The surface this nanobody covered on its target, an HNH domain-containing protein from the Terrabacteria group, was made mostly of loops near the N-terminus, with small contributions from a strand and a helix. The structures and binding effects described here all came from computational prediction rather than measurement.

Target sequence: MGKAKKQIGTCALCLRENVETTVHHLIPKEMGGALLETANLCIPCHKQVHALYTNEELALRLHTVPLLEDDPQIKKYLVWIKKQPSSKLLKVKKSKERKKKR

Starting nanobody: QVQLQESGGGLVQAGGSLRLSCAAAGRTSSIDDVGWFRQAPGKEREFVGTMNLKSGYTYYADSVKGRFIISRDNAKNTVYLQMNSLKPEDTAVYYCAADAYDEDIGEYVDYWGQGTQVTVSS

This is the structural model for those sequences.
Amino acid sequence: MGKAKKQIGTCALCLRENVETTVHHLIPKEMGGALLETANLCIPCHKQVHALYTNEELALRLHTVPLLEDDPQIKKYLVWIKKQPSSKLLKVKKSKERKKKR
Amino acid sequence: QVQLQESGGGLVQAGGSLRLSCAAAGRTSSIDDVGWFRQAPGKEREFVGTMNLKSGYTYYADSVKGRFIISRDNAKNTVYLQMNSLKPEDTAVYYCAADAYDEDIGEYVDYWGQGTQVTVSS
């Protein structure tokens, strides 16, 4: 995850307001996405997306905000994060297993 | 900084092929991604395809998948767009762009070429 400029705003994924956000490249930079669309995600959401999925998985099937929102694991996380206060730094859950690449 | 220059545009009949070049100069080792975009008259600029220069991974717009291929020659600091099976709707000014780290300001900056015209006649 590259160092993006931090700002205060609304997270594009969990929709909590007045949170610190960072820039998420919807197609990750290592997959060629540096010049493509981004979304501002709060720090917990940004970390959770990368904890659950590899850059290749994100580029292949989770490369828009609607696709992220519709993912079953992200949906479960979003139910939880939407109940958290905006200033709370939260532990990031890793997926049980990232798929091994040969 | 980085400077980009496209070349290779021109007139080609539908079904034909054309290869565009994007030559990079300046601090070229700072470039992470190179991409191709196009703009037809009266339309907004649209994404065509990109390549990450470290990983080699490419990503293409649906409208060009299977017809356009990005490749590179690192010795020449040049990225290519091979355009096959060209259609009249591919007519546009083609721009290359690069995302690169600018040490002077400590940020990633997007650099753009000046464009090369591709015209596909029926």

Numbering is sequential along each chain and follows no antibody scheme. Each variant was built on, and compared with, the best design up to that point, which I call the template. The first template was the starting nanobody, which the model could not place on the target with confidence.

## Variant 1: V34E and T50E

The model said that V34E in CDR1, together with T50E in CDR2, weakened the interface. Both mutations replaced a compact, neutral side chain with a longer acidic one. Neither the template nor the variant had a reliable binding position, so there were no contacts to explain the drop. The template stayed as it was.

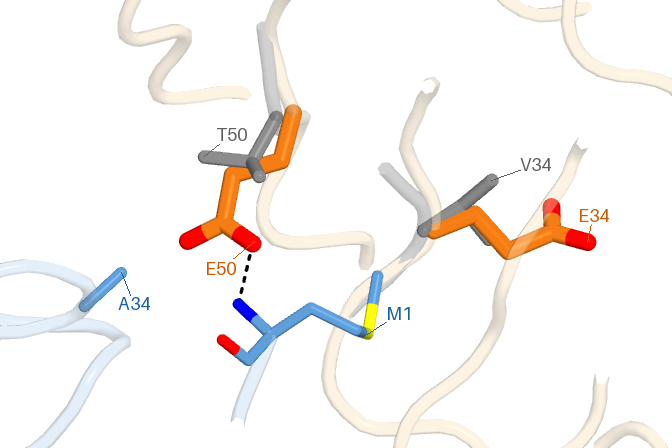
T50E and V34E near target M1 and A34, with the old binder laid onto the new pose, old side chains in gray, new ones in orange and target residues in blue. Only one of the repeated predictions is pictured each time, with dashes for its possible hydrogen bonds; the description keeps to bonds found in a majority of the models.

## Variant 2: D99S and Y108D

The form carrying D99S and Y108D, both in CDR3, was predicted to grip the target more tightly. A defined pose appeared, in which binder S99 rested against target A34 and L35, and binder D108 formed a salt bridge with target K29. In effect, an acid was removed from beside nonpolar residues and another was added beside a lysine. Both moves made chemical sense, though their shares of the gain could not be separated. This became the template.

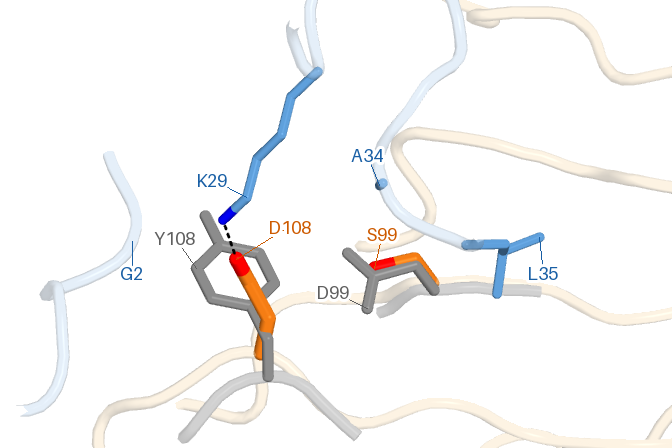
D99S and Y108D with target G2, K29, A34 and L35.

## Variant 3: D33V and D108Y

Per the model, D33V in CDR1 plus the reversion D108Y probably lowered affinity. In the template, binder D33 lay against target G32 and A34 and hydrogen bonded to the A34 backbone, while D108 paired with target K29. A valine side chain cannot hydrogen bond and tyrosine has no charge to offer a lysine, so either loss might explain why the pose became uncertain. Neither mutation was kept.

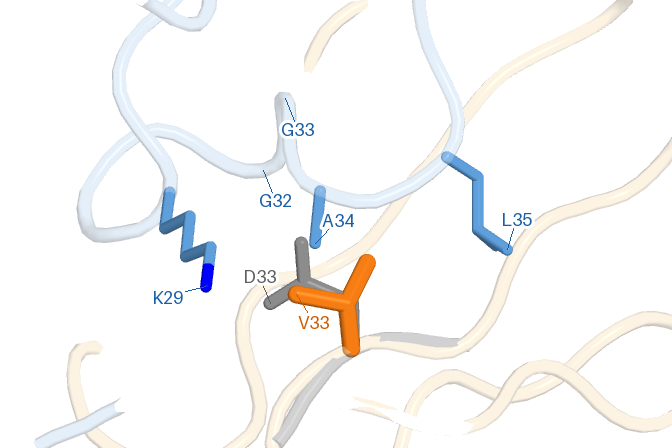
D33V, laid onto the template's pose, with target K29, G32, G33, A34 and L35.

## Variant 4: S99R

The model said S99R weakened the interface severely. The template's small serine had fitted against target A34 and L35, but with arginine the binder could no longer be placed reliably. The broad, charged guanidinium group may have been hard to accommodate on that nonpolar patch. S99 stayed.

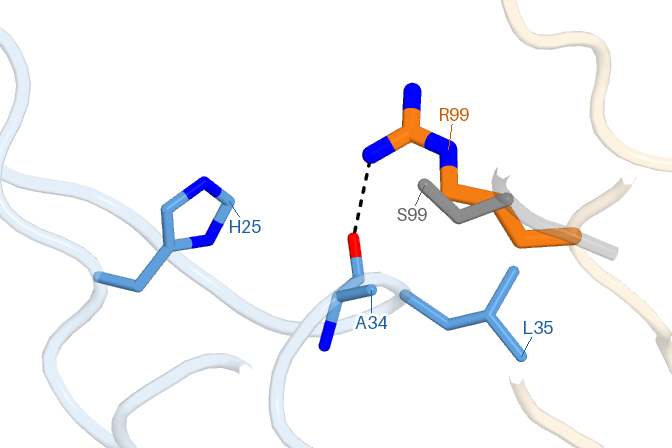
S99R with target H25, A34 and L35.

## Variant 5: S99K

The S99K form was predicted to grip the target about as tightly as the template. Lysine kept the contacts with target A34 and L35, although binder D33 lost touch with target G32. Length and positive charge alone therefore could not explain the arginine result. Perhaps lysine's slimmer chain could lie along the patch with its charge in solvent. With no gain, the template was unchanged.

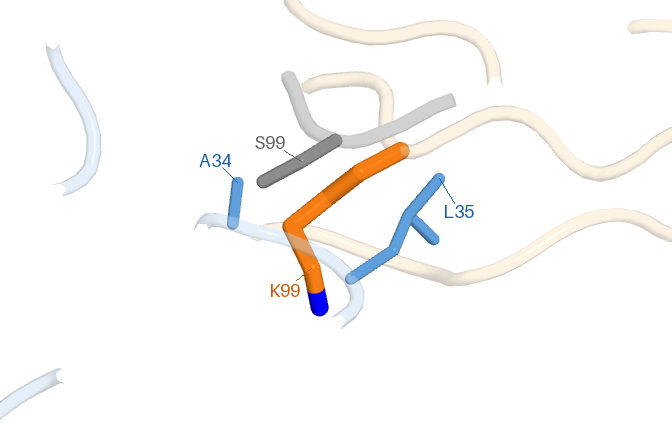
S99K with target A34 and L35.

## Variant 6: S99E

Per the model, S99E probably lowered affinity by a wide margin. The defined pose was lost, and with it the serine's contacts with target A34 and L35. Neither target side chain could compensate a carboxylate, which may have been the problem. That would also fit the earlier improvement when D99 was replaced, although that variant had a second mutation. Serine was retained.

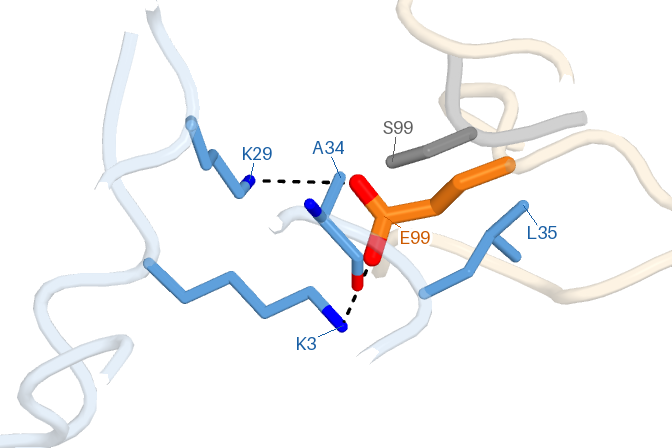
S99E with target K3, K29, A34 and L35.

## Variant 7: T50L and N52G

The model said the CDR2 pair T50L and N52G greatly weakened the interface. Binder T50 had hydrogen bonded to the backbone of target G32 and touched L36, while binder N52 had hydrogen bonded to the backbone of target K29 and touched E30. The mutations removed both polar side chains, and no dependable pose remained. I would infer that CDR2 needed to satisfy this loop's exposed backbone, without blaming either mutation alone. Both were dropped.

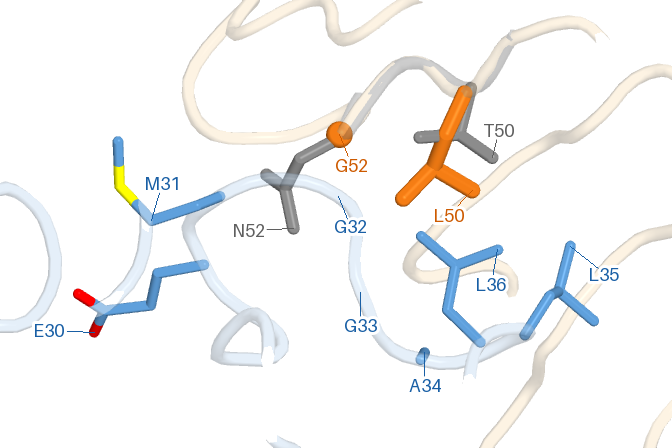
T50L and N52G, laid onto the template's pose, with the target loop from E30 to L36.

## Variant 8: V34R and Y59Q

The form with V34R in CDR1 and Y59Q in CDR2 was predicted to grip the target much more tightly. Binder residue 34 only grazed target L35, whether it was valine or arginine. The visible change was at binder position 59, where tyrosine had lain against target I27 and L36. Glutamine kept those contacts, reached target G32 and hydrogen bonded to the backbone of M31.

Elsewhere, binder T50 gained contact with target L35, and framework residue F37 lost contact with target L36. The new backbone bond was an attractive explanation, but this variant could not separate the two mutations. Both went into the new template.

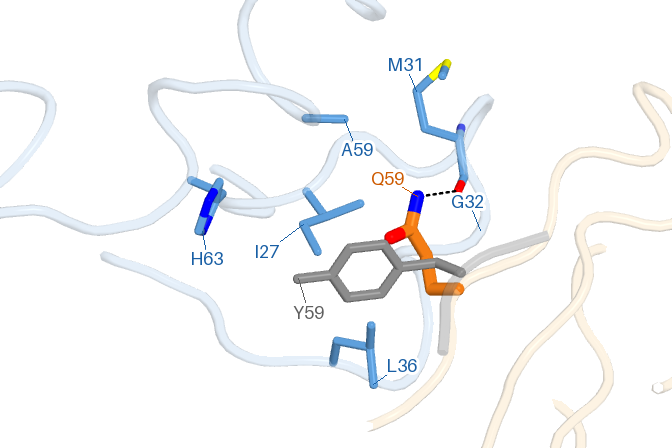
Y59Q with target I27, M31, G32, L36, A59 and H63.

## Variant 9: D33T

Per the model, D33T probably boosted affinity. The aspartate had touched target G32 and A34 and hydrogen bonded to the A34 backbone. Threonine gave up that bond and the G32 contact, and sat against target A34 and L35 instead. A neutral side chain with a methyl group plausibly suited this nonpolar pair well enough to outweigh the lost bond. The similarly shaped valine had been tried only alongside D108Y, so that result was no contradiction. T33 joined the template.

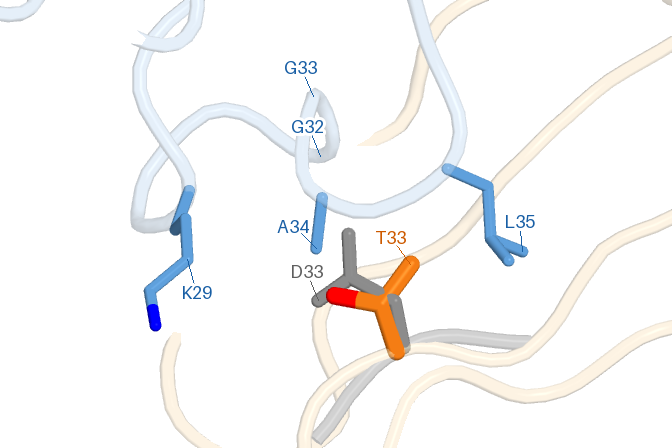
D33T with target K29, G32, G33, A34 and L35.

## Variant 10: G106A

The model said G106A in CDR3 left the interface essentially intact. Glycine had only brushed target K3, and alanine's methyl group made fuller contact with it. There was apparently room for a small side chain, but the extra contact brought no clear predicted benefit. The template kept G106.

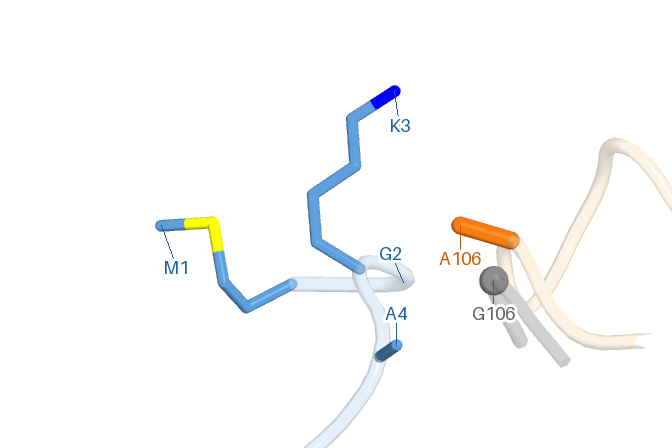
G106A with target M1, G2, K3 and A4.

## Variant 11: A97T and E107D

The form with A97T and E107D, both in CDR3, was predicted to grip the target far less tightly. Binder A97 had sat against target L35, and binder E107 had formed a salt bridge with target K5. After the mutations, the model could not settle on a pose. Threonine may have crowded the leucine, or the shorter aspartate may have fallen short of the lysine despite keeping its charge. Neither was carried forward.

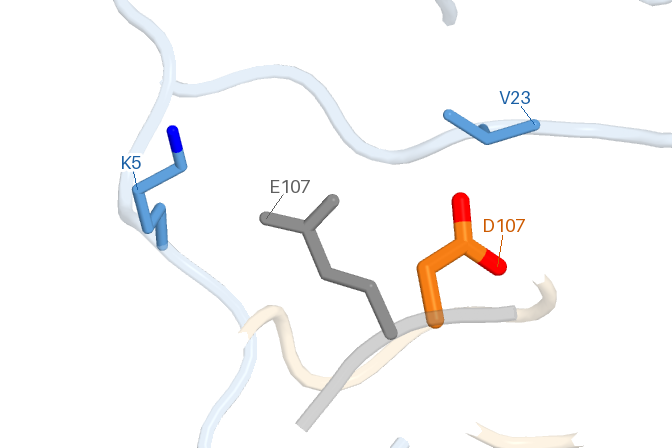
E107D, laid onto the template's pose, with target K5 and V23.

## Variant 12: G35H

Per the model, G35H in CDR1 probably lowered affinity sharply. Binder G35 had made only glancing contact with target L35, yet histidine there left the binder without a reliable pose. The likely reading was that glycine supplied space for the leucine and an imidazole ring filled it, though a disturbed nanobody fold was also possible. Glycine stayed.

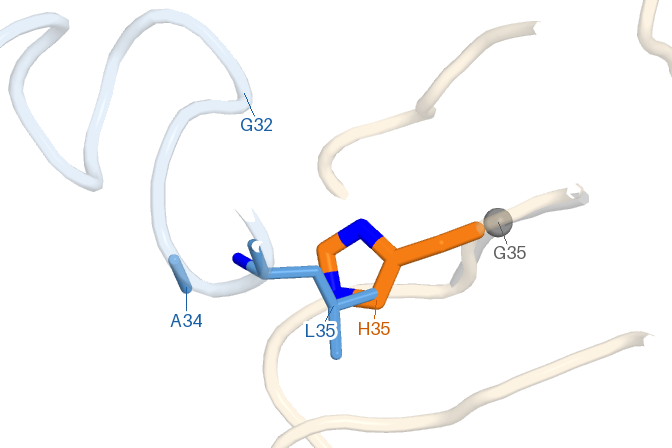
Binder G35H, laid onto the template's pose, with target G32, A34 and L35.

## Variant 13: N52F and S99A

The model said N52F with S99A weakened the interface considerably. Binder F52 lay against target K29 and E30 but could not make asparagine's hydrogen bond to the K29 backbone. Binder A99 touched target A34 and L35 just as serine had.

Other CDR2 residues suffered too: S55 lost its hydrogen bond to the target E30 backbone, T50 lost target L36, and Q59 lost target G32. A new salt bridge from binder D32 to target K29 did not make up for this. The pattern pointed toward N52F, although S99A was never tested alone. The template was unchanged.

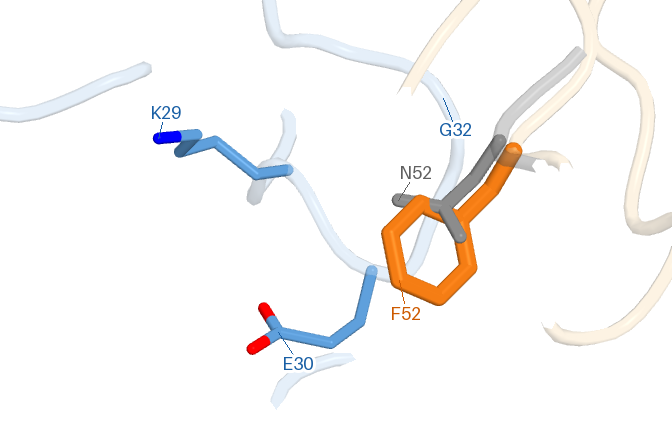
N52F with target K29, E30 and G32.

## Variant 14: N52D and D108W

The form carrying N52D and D108W was predicted to grip the target much less tightly. Binder D52 still touched target E30 but lost the bond to the K29 backbone. Aspartate lacks asparagine's amide donor, and here it also put a negative charge beside a glutamate. Binder W108 only skimmed target K29, where D108 had made a salt bridge, and binder S99 lost contact with target A34. Either mutation could have driven the decline, and both were discarded.

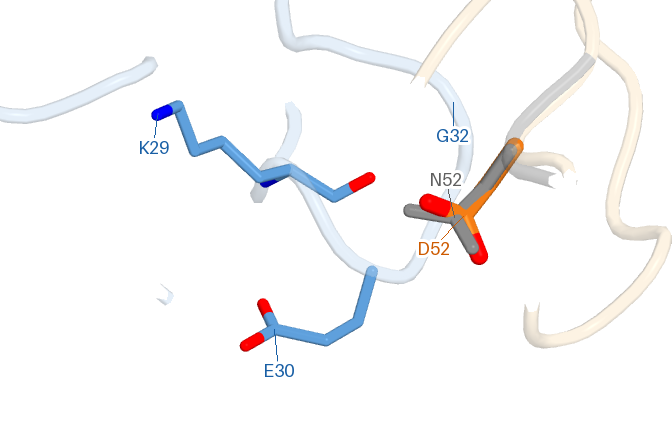
N52D with target K29, E30 and G32.

## Variant 15: S99N and I105H

Per the model, S99N with I105H probably made little difference to affinity. Binder N99 kept serine's contacts with target A34 and L35, and CDR3 position 105 had no consistent target contact as either isoleucine or histidine. Both mutations seemed tolerated, unless their effects cancelled, and neither was adopted.

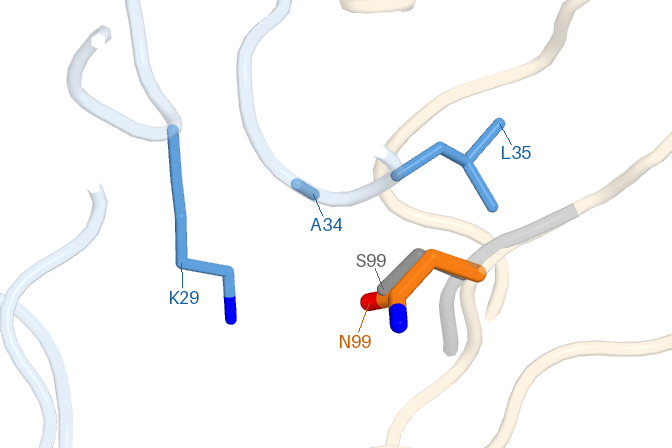
S99N with target K29, A34 and L35.

## Variant 16: Q59Y

The model said the reversion Q59Y weakened the interface. Tyrosine still lay against target I27 and L36, but the G32 contact and the hydrogen bond to the M31 backbone were gone. Binder T50 also lost target L35, while binder T33 picked up target G32 and binder F37 regained target L36.

This single mutation showed that glutamine itself contributed to the predicted binding, probably through its backbone bond. The drop was smaller than the gain in variant 8, but the background now included T33, and R34's share remained unknown. Q59 stayed.

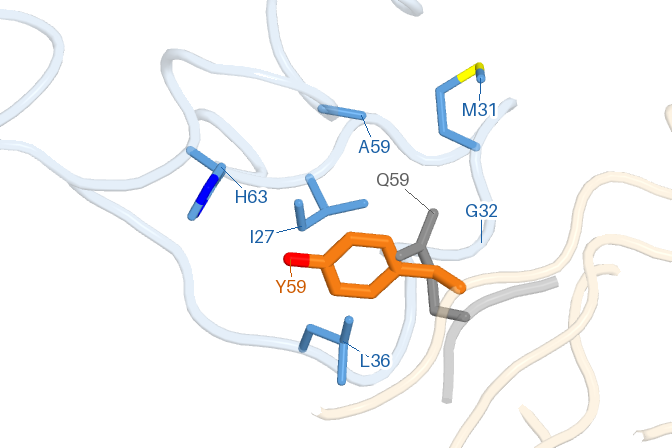
Q59Y with target I27, M31, G32, L36, A59 and H63.

## Variant 17: G106T

The G106T form was predicted to grip the target far less tightly. Glycine had made only marginal contact with target K3, so the contacts did not explain why threonine left the pose uncertain. Since alanine was tolerated, the larger, beta-branched side chain may have crowded the site or distorted CDR3. The mutation was not kept.

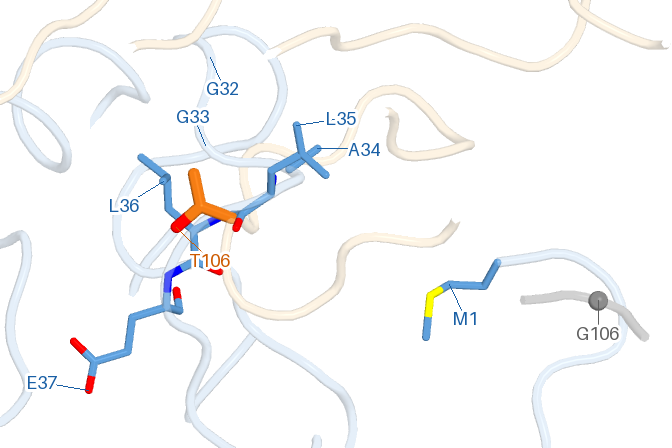
G106T, laid onto the template's pose, with target M1 and G32 through E37.

## The best design and what the target wanted

The best design was variant 9, which carried D33T, V34R, Y59Q, D99S and Y108D. It was predicted to bind far better than the starting nanobody, with moderate confidence in the modelled interface.

Final nanobody: QVQLQESGGGLVQAGGSLRLSCAAAGRTSSIDTRGWFRQAPGKEREFVGTMNLKSGYTQYADSVKGRFIISRDNAKNTVYLQMNSLKPEDTAVYYCAASAYDEDIGEDVDYWGQGTQVTVSS

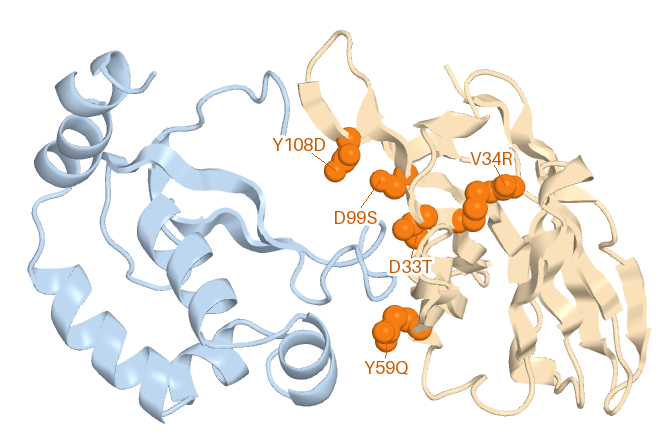
The whole final complex, with the target in pale blue, the binder in pale orange and side chains that differ from the start as orange spheres.

The predictions favored a close fit around target A34, L35 and L36. Binder T33, F37, T50, A97, S99 and D110 surrounded L35, while F47, T50 and Q59 met L36. Threonine was preferred to aspartate at binder position 33, and glycine to histidine at 35. Position 99 accepted serine, lysine and apparently asparagine, but not arginine or glutamate.

Along the target's K29 to G32 backbone, the predictions favored neutral hydrogen-bonding side chains in CDR2: T50, N52, S55 and Q59. Next to them, binder Y57 lay against target E30 and M31 and hydrogen bonded to E56. In CDR3, the favored arrangement had acids facing the target's lysines, E107 with K5 and D108 with K29, and glycine or alanine at 106.

The clearest things to avoid, according to the predictions, were arginine or glutamate at binder position 99, histidine at 35, threonine at 106 and tyrosine at 59. Every variant that replaced T50, N52, A97, E107 or D108 also fared worse, though always with two mutations at once, so the case for keeping each of those was less direct.